Mutating a minibinder against Burkholderia FliJ

A tryptophan, its broad ring set on a helix close to a proline and a methionine, was the most distinctive residue of this site on the flagellar protein FliJ from Burkholderia. Nobody measured binding here: every structure and outcome below was a computed prediction.

Target sequence: MSEKSKVLLSMSRVTGMRSERTRNELAGTLRALRAIDDKIAALRQRFGKLVAMQRNWMRAVPENAGRLAGTSDEMRMPLKWIEQQIFETLDAERELERGKAALIEARDAQKRAMLKHDELGNVYRMRRAALGKWREAAAEEDHEHAVARRGR

Starting sequence of the 91-residue minibinder: MKKKEFNKKVEKKFEEFLEIMVSAMRGFLKDFGIFDEDEIDDIAEKVKKLFLKAKKKFFKNNDDSDTAEKYFRKGMFEVIEKAFEVVLDLI

Predicted structure:
């Protein structure tokens, strides 16, 4: 009788521990997703700044062409650097997007595992509560039969 | 070409490019709209210091190599990189 209740309590406790571990793992994954989103946002800001610098420098070249005849190669160096930075920024963003996709998959798997552990824990707690109700009903019936036996 | 004449040409190119670079950066910083004139002056002075350091380093380390034009272009690209990185960090 109480052995089944002890087993159900133990199972409920183990399931609760697994749910808490998964919940902690999920919290870590969510923090990592937030960190990646912050990095992607920073790269997008850098991209916008680089495009703005590119437009500004392209405007400066014709405005100064008459001042520095024969220096067009030097004027192209900033554009070359900016173009290289734009490429590296886009490539870094693509790499972070791949990492984000992996974290989303981990998040979803952790959510499913957490829900499974919570559901199983609820089952064990409900079975233990039902077992307690049956023991109370059985004890009350035994008491009634004991009283009836004495009266007769 | 004599080293002395080449060095004069290179120094003139550094100084001419510095003038254009600072002018373009001042315009960009003004258009970006979050800097007052004192801040723009401070940034422009930092960029000037980077160029002057690079000019001094180039002439200190440059020997009588026939490839001095190549070393000049490398030095210029490094200065451009550092100057634009400074601006990117501030905006």
């Amino acid at each position: 009788m109480s052995e089944k209740s002890k087993v159900l309590l133990s199972m409920s406790r183990v399931t609760g521990m697994r749910s808490e571990r998964t919940r902690n793992e999920l919290a870590g994954t969510l923090r990592a997703l937030r960190a990646i989103d912050d990095k992607i946002a920073a790269l997008r800001q850098r991209f916008g700044k680089l495009v703005a610098m590119q437009r500004n420098w392209m405007r400066a070249v014709p405005e100064n062409a008459g001042r520095l005849a024969g220096t067009s190669d030097e004027m192209r160096m900033p554009l070359k650097w900016i173009e290289q930075q734009i490429f590296e920024t886009l490539d870094a963003e693509r790499e972070l997007e791949r990492g984000k996709a992996a974290l989303i998959e981990a998040r979803d798997a952790q959510k499913r595992a957490m829900l499974k552990h919570d559901e199983l824990g609820n089952v064990y707690r409900m079975r233990r509560a039902a077992l307690g109700k049956w023991r109370e009903a059985a004890a009350e019936e035994d008491h009634e039969h004991a009283v009836a036996r004495r009266g007769r | 070409m004599k080293k002395k004449e080449f060095n004069k040409k290179v120094e003139k190119k550094f100084e001419e490019f510095l003038e254009i670079m600072v002018s373009a950066m001042r315009g960009f910083l003004k258009d970006f709209g979050i800097f007052d004139e004192d801040e723009i002056d401070d940034i422009a002075e930092k960029v000037k210091k980077l160029f002057l350091k690079a000019k001094k380093k180039f002439f200190k380390n440059n020997d009588d190599s026939d490839t001095a034009e190549k070393y000049f272009r490398k030095g210029m690209f490094e200065v451009i990189e550092k100057a634009f990185e400074v601006v990117l960090d501030l905006i």

Each round mutated the best design so far, called the incumbent, and compared the variant with it. All mutations were in the binder.

In round 1, A24→N + E81→D hurt predicted binding. These put a polar amide on helix 1 and shortened an acid on helix 3 while keeping its charge. Neither the starting design nor the variant could be placed reliably on the target, so no contact explained the loss.

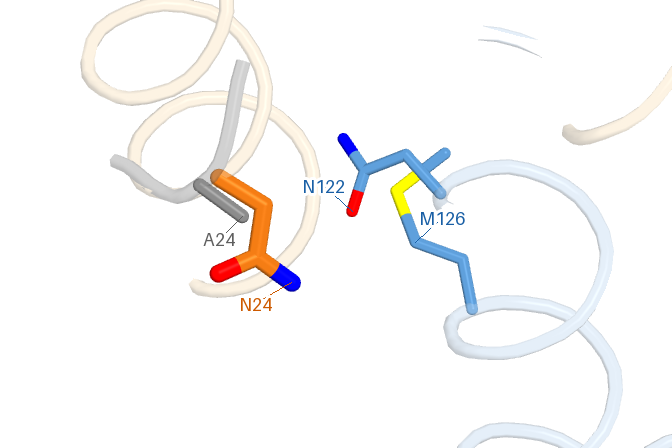
A24→N near target N122 and M126, with the old binder laid onto the new pose, the old side chain gray, the new one orange and target residues blue. These views use one predicted model apiece and draw its polar contacts as dashes; only those that persist from model to model count as bonds in the text.

In round 2, with I20→M + F28→Y applied, predicted binding went down. Both sat on helix 1, where a branched side chain became a flexible one and an aromatic ring gained a hydroxyl. The binder's placement remained uncertain, and the two effects could not be separated.

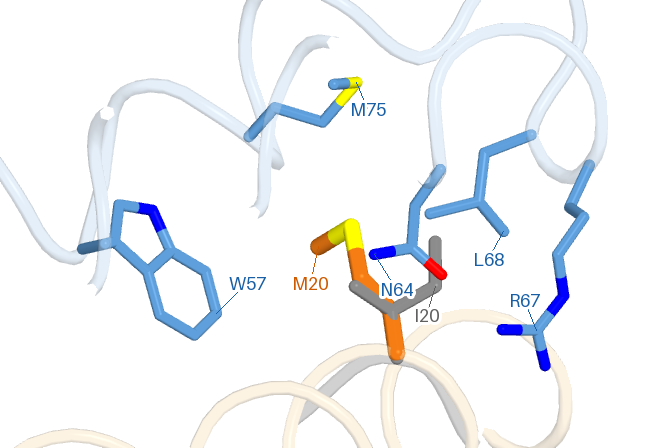
I20→M with target W57, N64, R67, L68 and M75.

For F32→E in round 3, binding was expected to hold. Trading a hydrophobic ring on helix 1 for an acid was a big chemical step, but without a dependable pose the tie said little about this position. The starting design stayed.

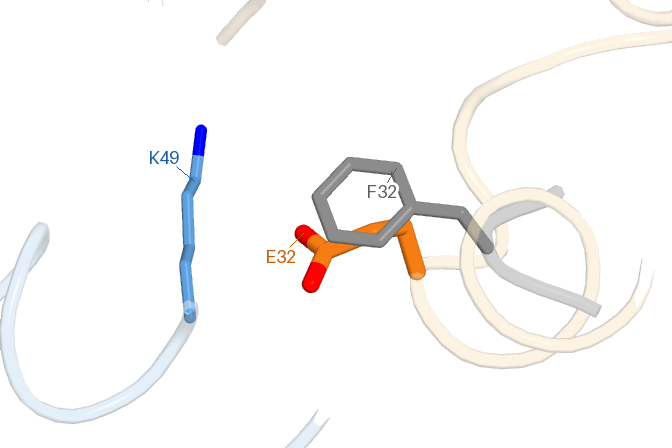
F32→E beside target K49.

In round 4, the predicted affinity of E85→K + L88→T came out behind the incumbent's. The pair reversed a charge on helix 3 and replaced a leucine with a smaller, polar residue less suited to helices. Either could have mattered, and there were no trustworthy contacts to consult.

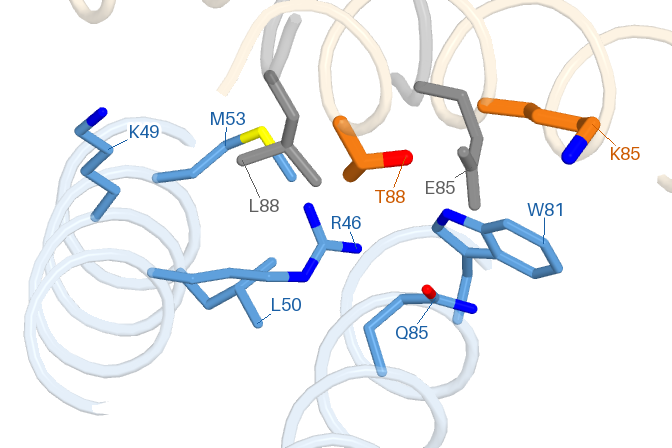
E85→K + L88→T with target R46, K49, L50, M53, W81 and Q85.

In round 5, F84→I hurt predicted binding. This helix 3 position stayed hydrophobic but lost its ring, which suggested that size or shape mattered there. The pose was still too uncertain to show why.

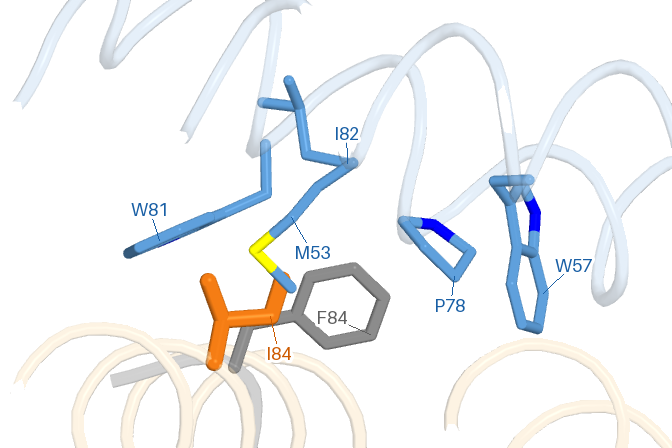
F84→I among target M53, W57, P78, W81 and I82.

When K13→L + I20→M was applied in round 6, computed binding went down. Helix 1 lost a positive charge and again received a methionine, with no settled pose. Both variants carrying M20 had now lost, though each had a second mutation that could have been responsible.

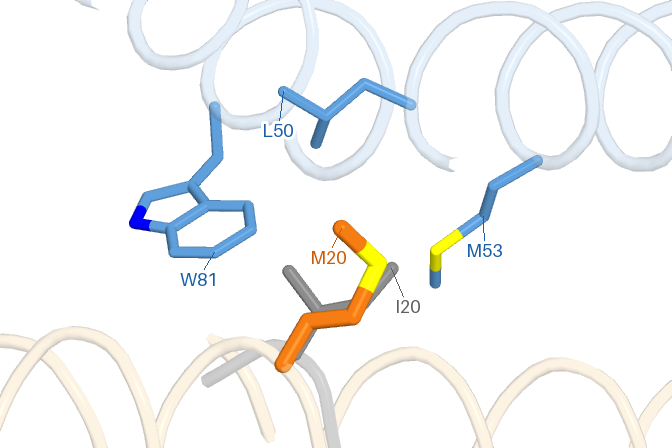
I20→M near target L50, M53 and W81, with the old binder laid onto the new pose.

For M21→E + L88→M in round 7, binding was expected to fall. An acid replaced a hydrophobic residue on helix 1, and a leucine on helix 3 became more flexible. Burying a charge is costly, but the uncertain placement left that explanation a guess.

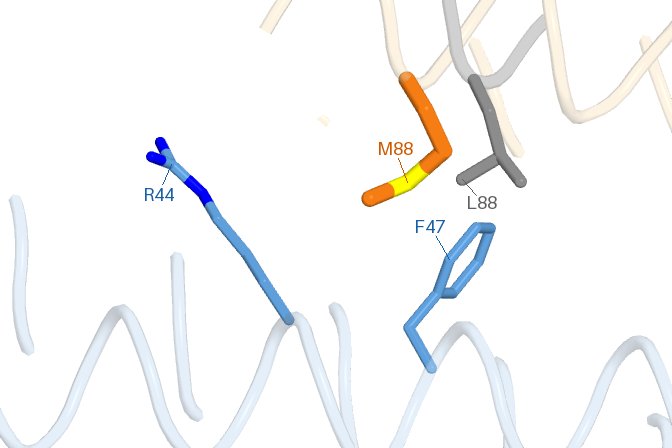
L88→M near target R44 and F47, with the old binder laid onto the new pose.

In round 8, the predicted affinity of E81→G came out far ahead, and this variant became the incumbent. For the first time the binder had a well-defined pose, with its G81, on helix 3, just grazing the target's W81. Glycine has no side chain to offer, so the gain probably came from removing an obstacle: a charged glutamate may have crowded the tryptophan and kept neighbouring hydrophobic surfaces apart. The aspartate of round 1, which kept the charge and much of the bulk, fitted that reading.

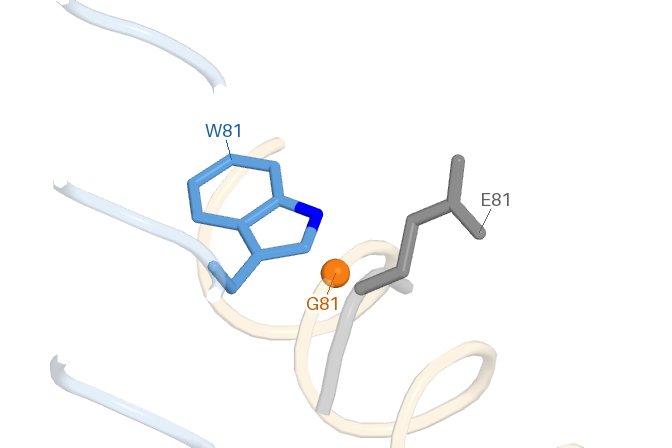
Binder E81→G beside target W81.

In round 9, A24→Y + I91→A hurt predicted binding. On helix 1, A24 had rested against target W57, and the tyrosine reached both W57 and A60. At the binder's tail, I91 had leaned on target K49, which alanine scarcely reached. Binder F17 also lost target M75. The large ring may have shifted the helix, or the shortened tail residue may have given up useful packing.

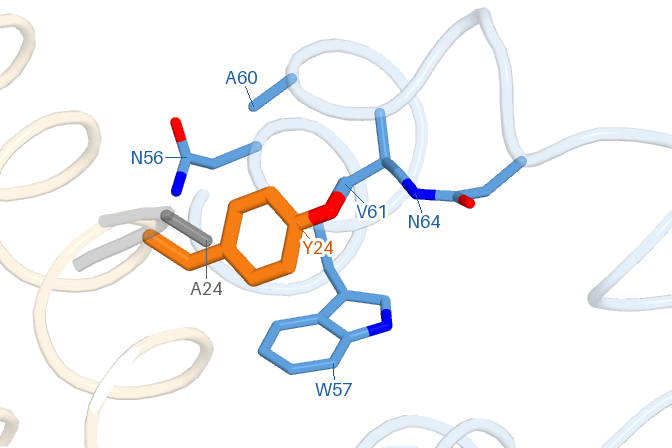
A24→Y with target N56, W57, A60, V61 and N64.

With K13→V applied in round 10, predicted binding stayed flat. The helix 1 lysine had formed a salt bridge with target E74, whereas valine lay against A69 and E74. Binder F17 gained target W57 and binder F77 gained target M77, while binder F84 lost W57. New packing apparently offset the lost charge pair, and the mutation was not kept.

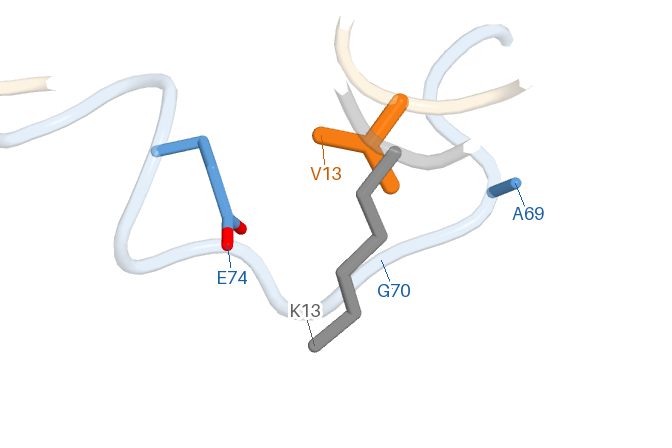
K13→V with target A69, G70 and E74.

For I20→N in round 11, binding was expected to hold. The isoleucine had touched target N64, R67, L68 and M75, and the polar asparagine kept only M75. Binder E19 lost its salt bridge to target R67, and binder F17 lost target P78. In return, binder M21 reached target M75 and binder D31 reached target N56, while binder F28 traded target A52 for W57. Helix 1 seemed able to redistribute its contacts, and the incumbent stayed.

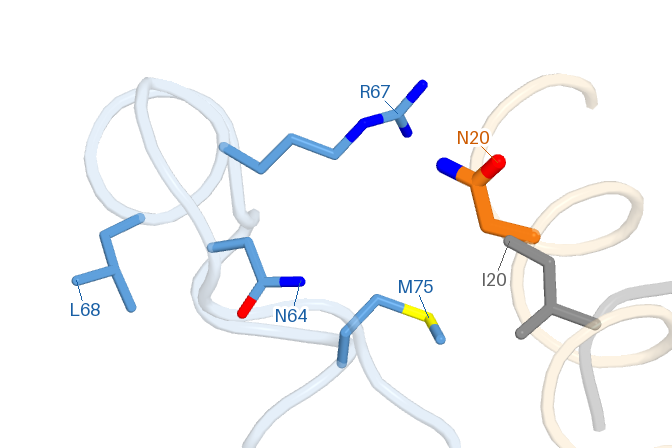
I20→N with target N64, R67, L68 and M75.

In round 12, the predicted affinity of L88→Y came out far behind. On helix 3, the leucine had nestled among target K49, L50, M53 and W81. Tyrosine kept the packing and backbone hydrogen bond with K49 and reached target R46, but lost L50, M53 and W81. Binder F17 also lost target M75. A likely reading was that this hydrophobic pocket could not accommodate the tyrosine, whose hydroxyl needs water or a hydrogen-bond partner.

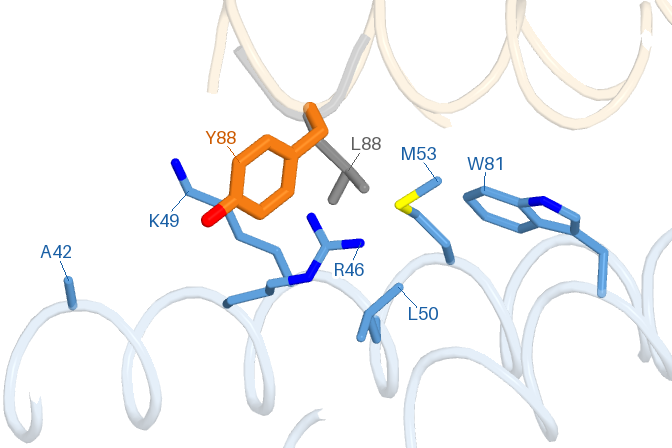
L88→Y with target A42, R46, K49, L50, M53 and W81.

In round 13, R73→K was neutral for predicted binding and was not kept. The arginine on helix 3 had formed a salt bridge with target D73 and lain against D73 and M77. Lysine, also long and positive, preserved the bridge and the M77 contact, which plausibly explained the tie.

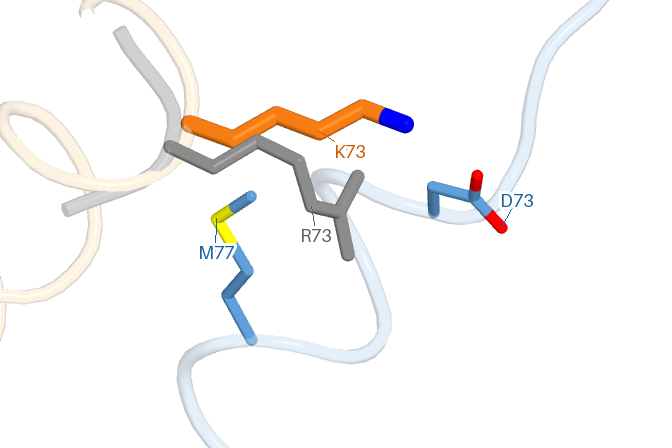
Binder R73→K with target D73 and M77.

When R73→E was applied in round 14, computed binding again stayed flat. Reversing the charge removed the salt bridge to target D73, yet glutamate still rested on target M77. The bridge therefore looked dispensable, with all three side chains offering a carbon stem to the methionine. Arginine remained in place.

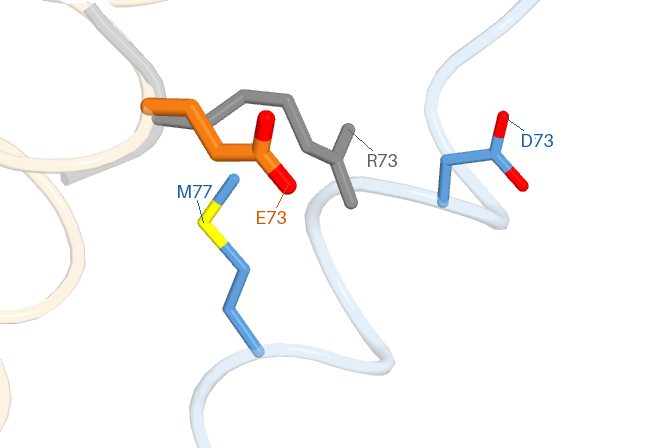
Binder R73→E with target D73 and M77.

For K9→R + S23→K in round 15, binding was expected to hold. Neither helix 1 position made a lasting contact with the target before or after. The swap of one base for another and the added positive charge probably faced solvent, and the pair was dropped.

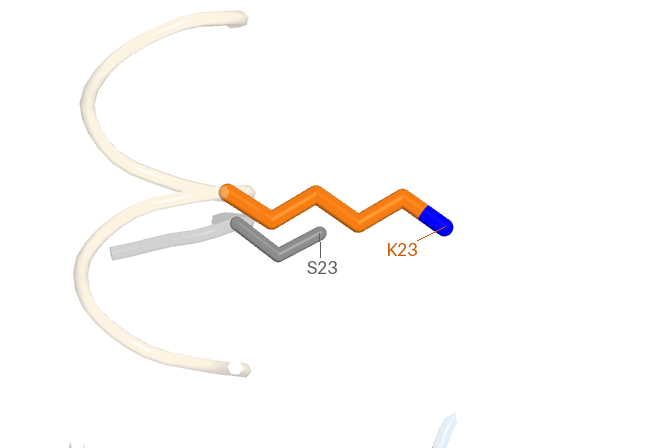
S23→K, with no target residue near enough to be drawn.

In round 16, the predicted affinity of S23→K + L88→F came out ahead, making this the new incumbent. Phenylalanine kept the leucine's contacts with target K49, L50, M53 and W81, including the backbone hydrogen bond to K49. Binder K23 lay against target A60, where serine had had no regular partner. Binder F17 gained target W57, binder I20 moved from target N64 and R67 to W57 and A60, and binder E19 lost its bridge to R67.

Since S23→K had brought no gain alongside K9→R, a fuller fit of F88 in the pocket was a tempting explanation, but neither mutation was tested alone. The contrast with round 12 suggested that the pocket accepted a ring and that tyrosine's hydroxyl had been the difficulty.

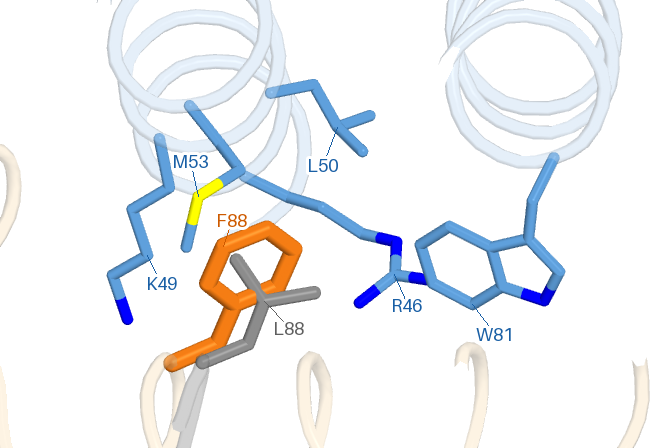
L88→F with target R46, K49, L50, M53 and W81.

In round 17, K12→E hurt predicted binding badly and was discarded. Neither side chain at this helix 1 position held a contact with the target, yet the interface shifted. Binder F17 lost target W57 and P78, and binder I20 exchanged W57 for target L68, while binder F28 and D31 gained target W57 and N56 respectively. The charge reversal may have disturbed the helix or its placement, but no direct contact accounted for so large a fall.

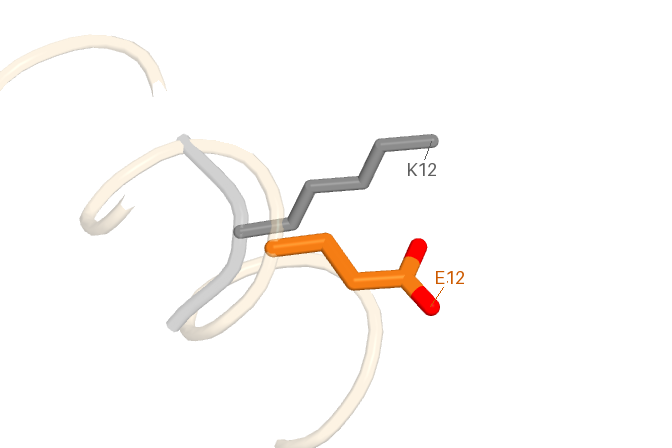
K12→E, with the old binder laid onto the new pose and no target residue near enough to be drawn.

The best design overall was that of round 16, carrying S23→K + E81→G + L88→F. Its predicted binding was far better than the starting design's, and its interface was modelled with confidence.

Final sequence: MKKKEFNKKVEKKFEEFLEIMVKAMRGFLKDFGIFDEDEIDDIAEKVKKLFLKAKKKFFKNNDDSDTAEKYFRKGMFEVIGKAFEVVFDLI

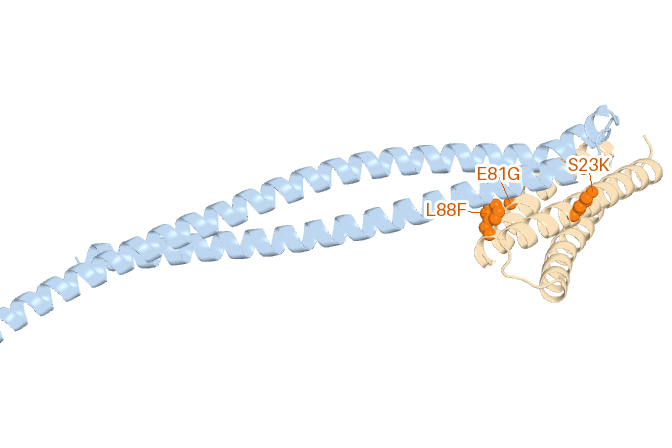
The final complex, with the target pale blue, the binder pale orange and the side chains changed from the start as orange spheres.

Taken together, the predictions favored two binder helices presenting hydrophobic faces to the target's W57 and W81. On helix 3, the clearest preference was for glycine rather than an acid at binder position 81, apparently leaving room for the tryptophan. Position 88 suited a large nonpolar side chain, leucine or phenylalanine, against target L50, M53 and W81. Binder F77, I80 and F84 covered the patch around target M77, P78 and W81. On helix 1, binder F17, I20, M21 and a small A24 gathered around target W57, while binder F28 covered target K49, A52 and M53.

Charge pairs bordered this core, including binder D31 with target R59 and binder E85 with target R46, though neither was tested alone. The salt bridges from binder positions 13 and 73 could be given up without predicted cost, and position 20 tolerated asparagine. The predictions favored keeping the ring at binder position 84, and above all avoiding tyrosine at 88, glutamate at 81, and glutamate in place of the lysine at 12.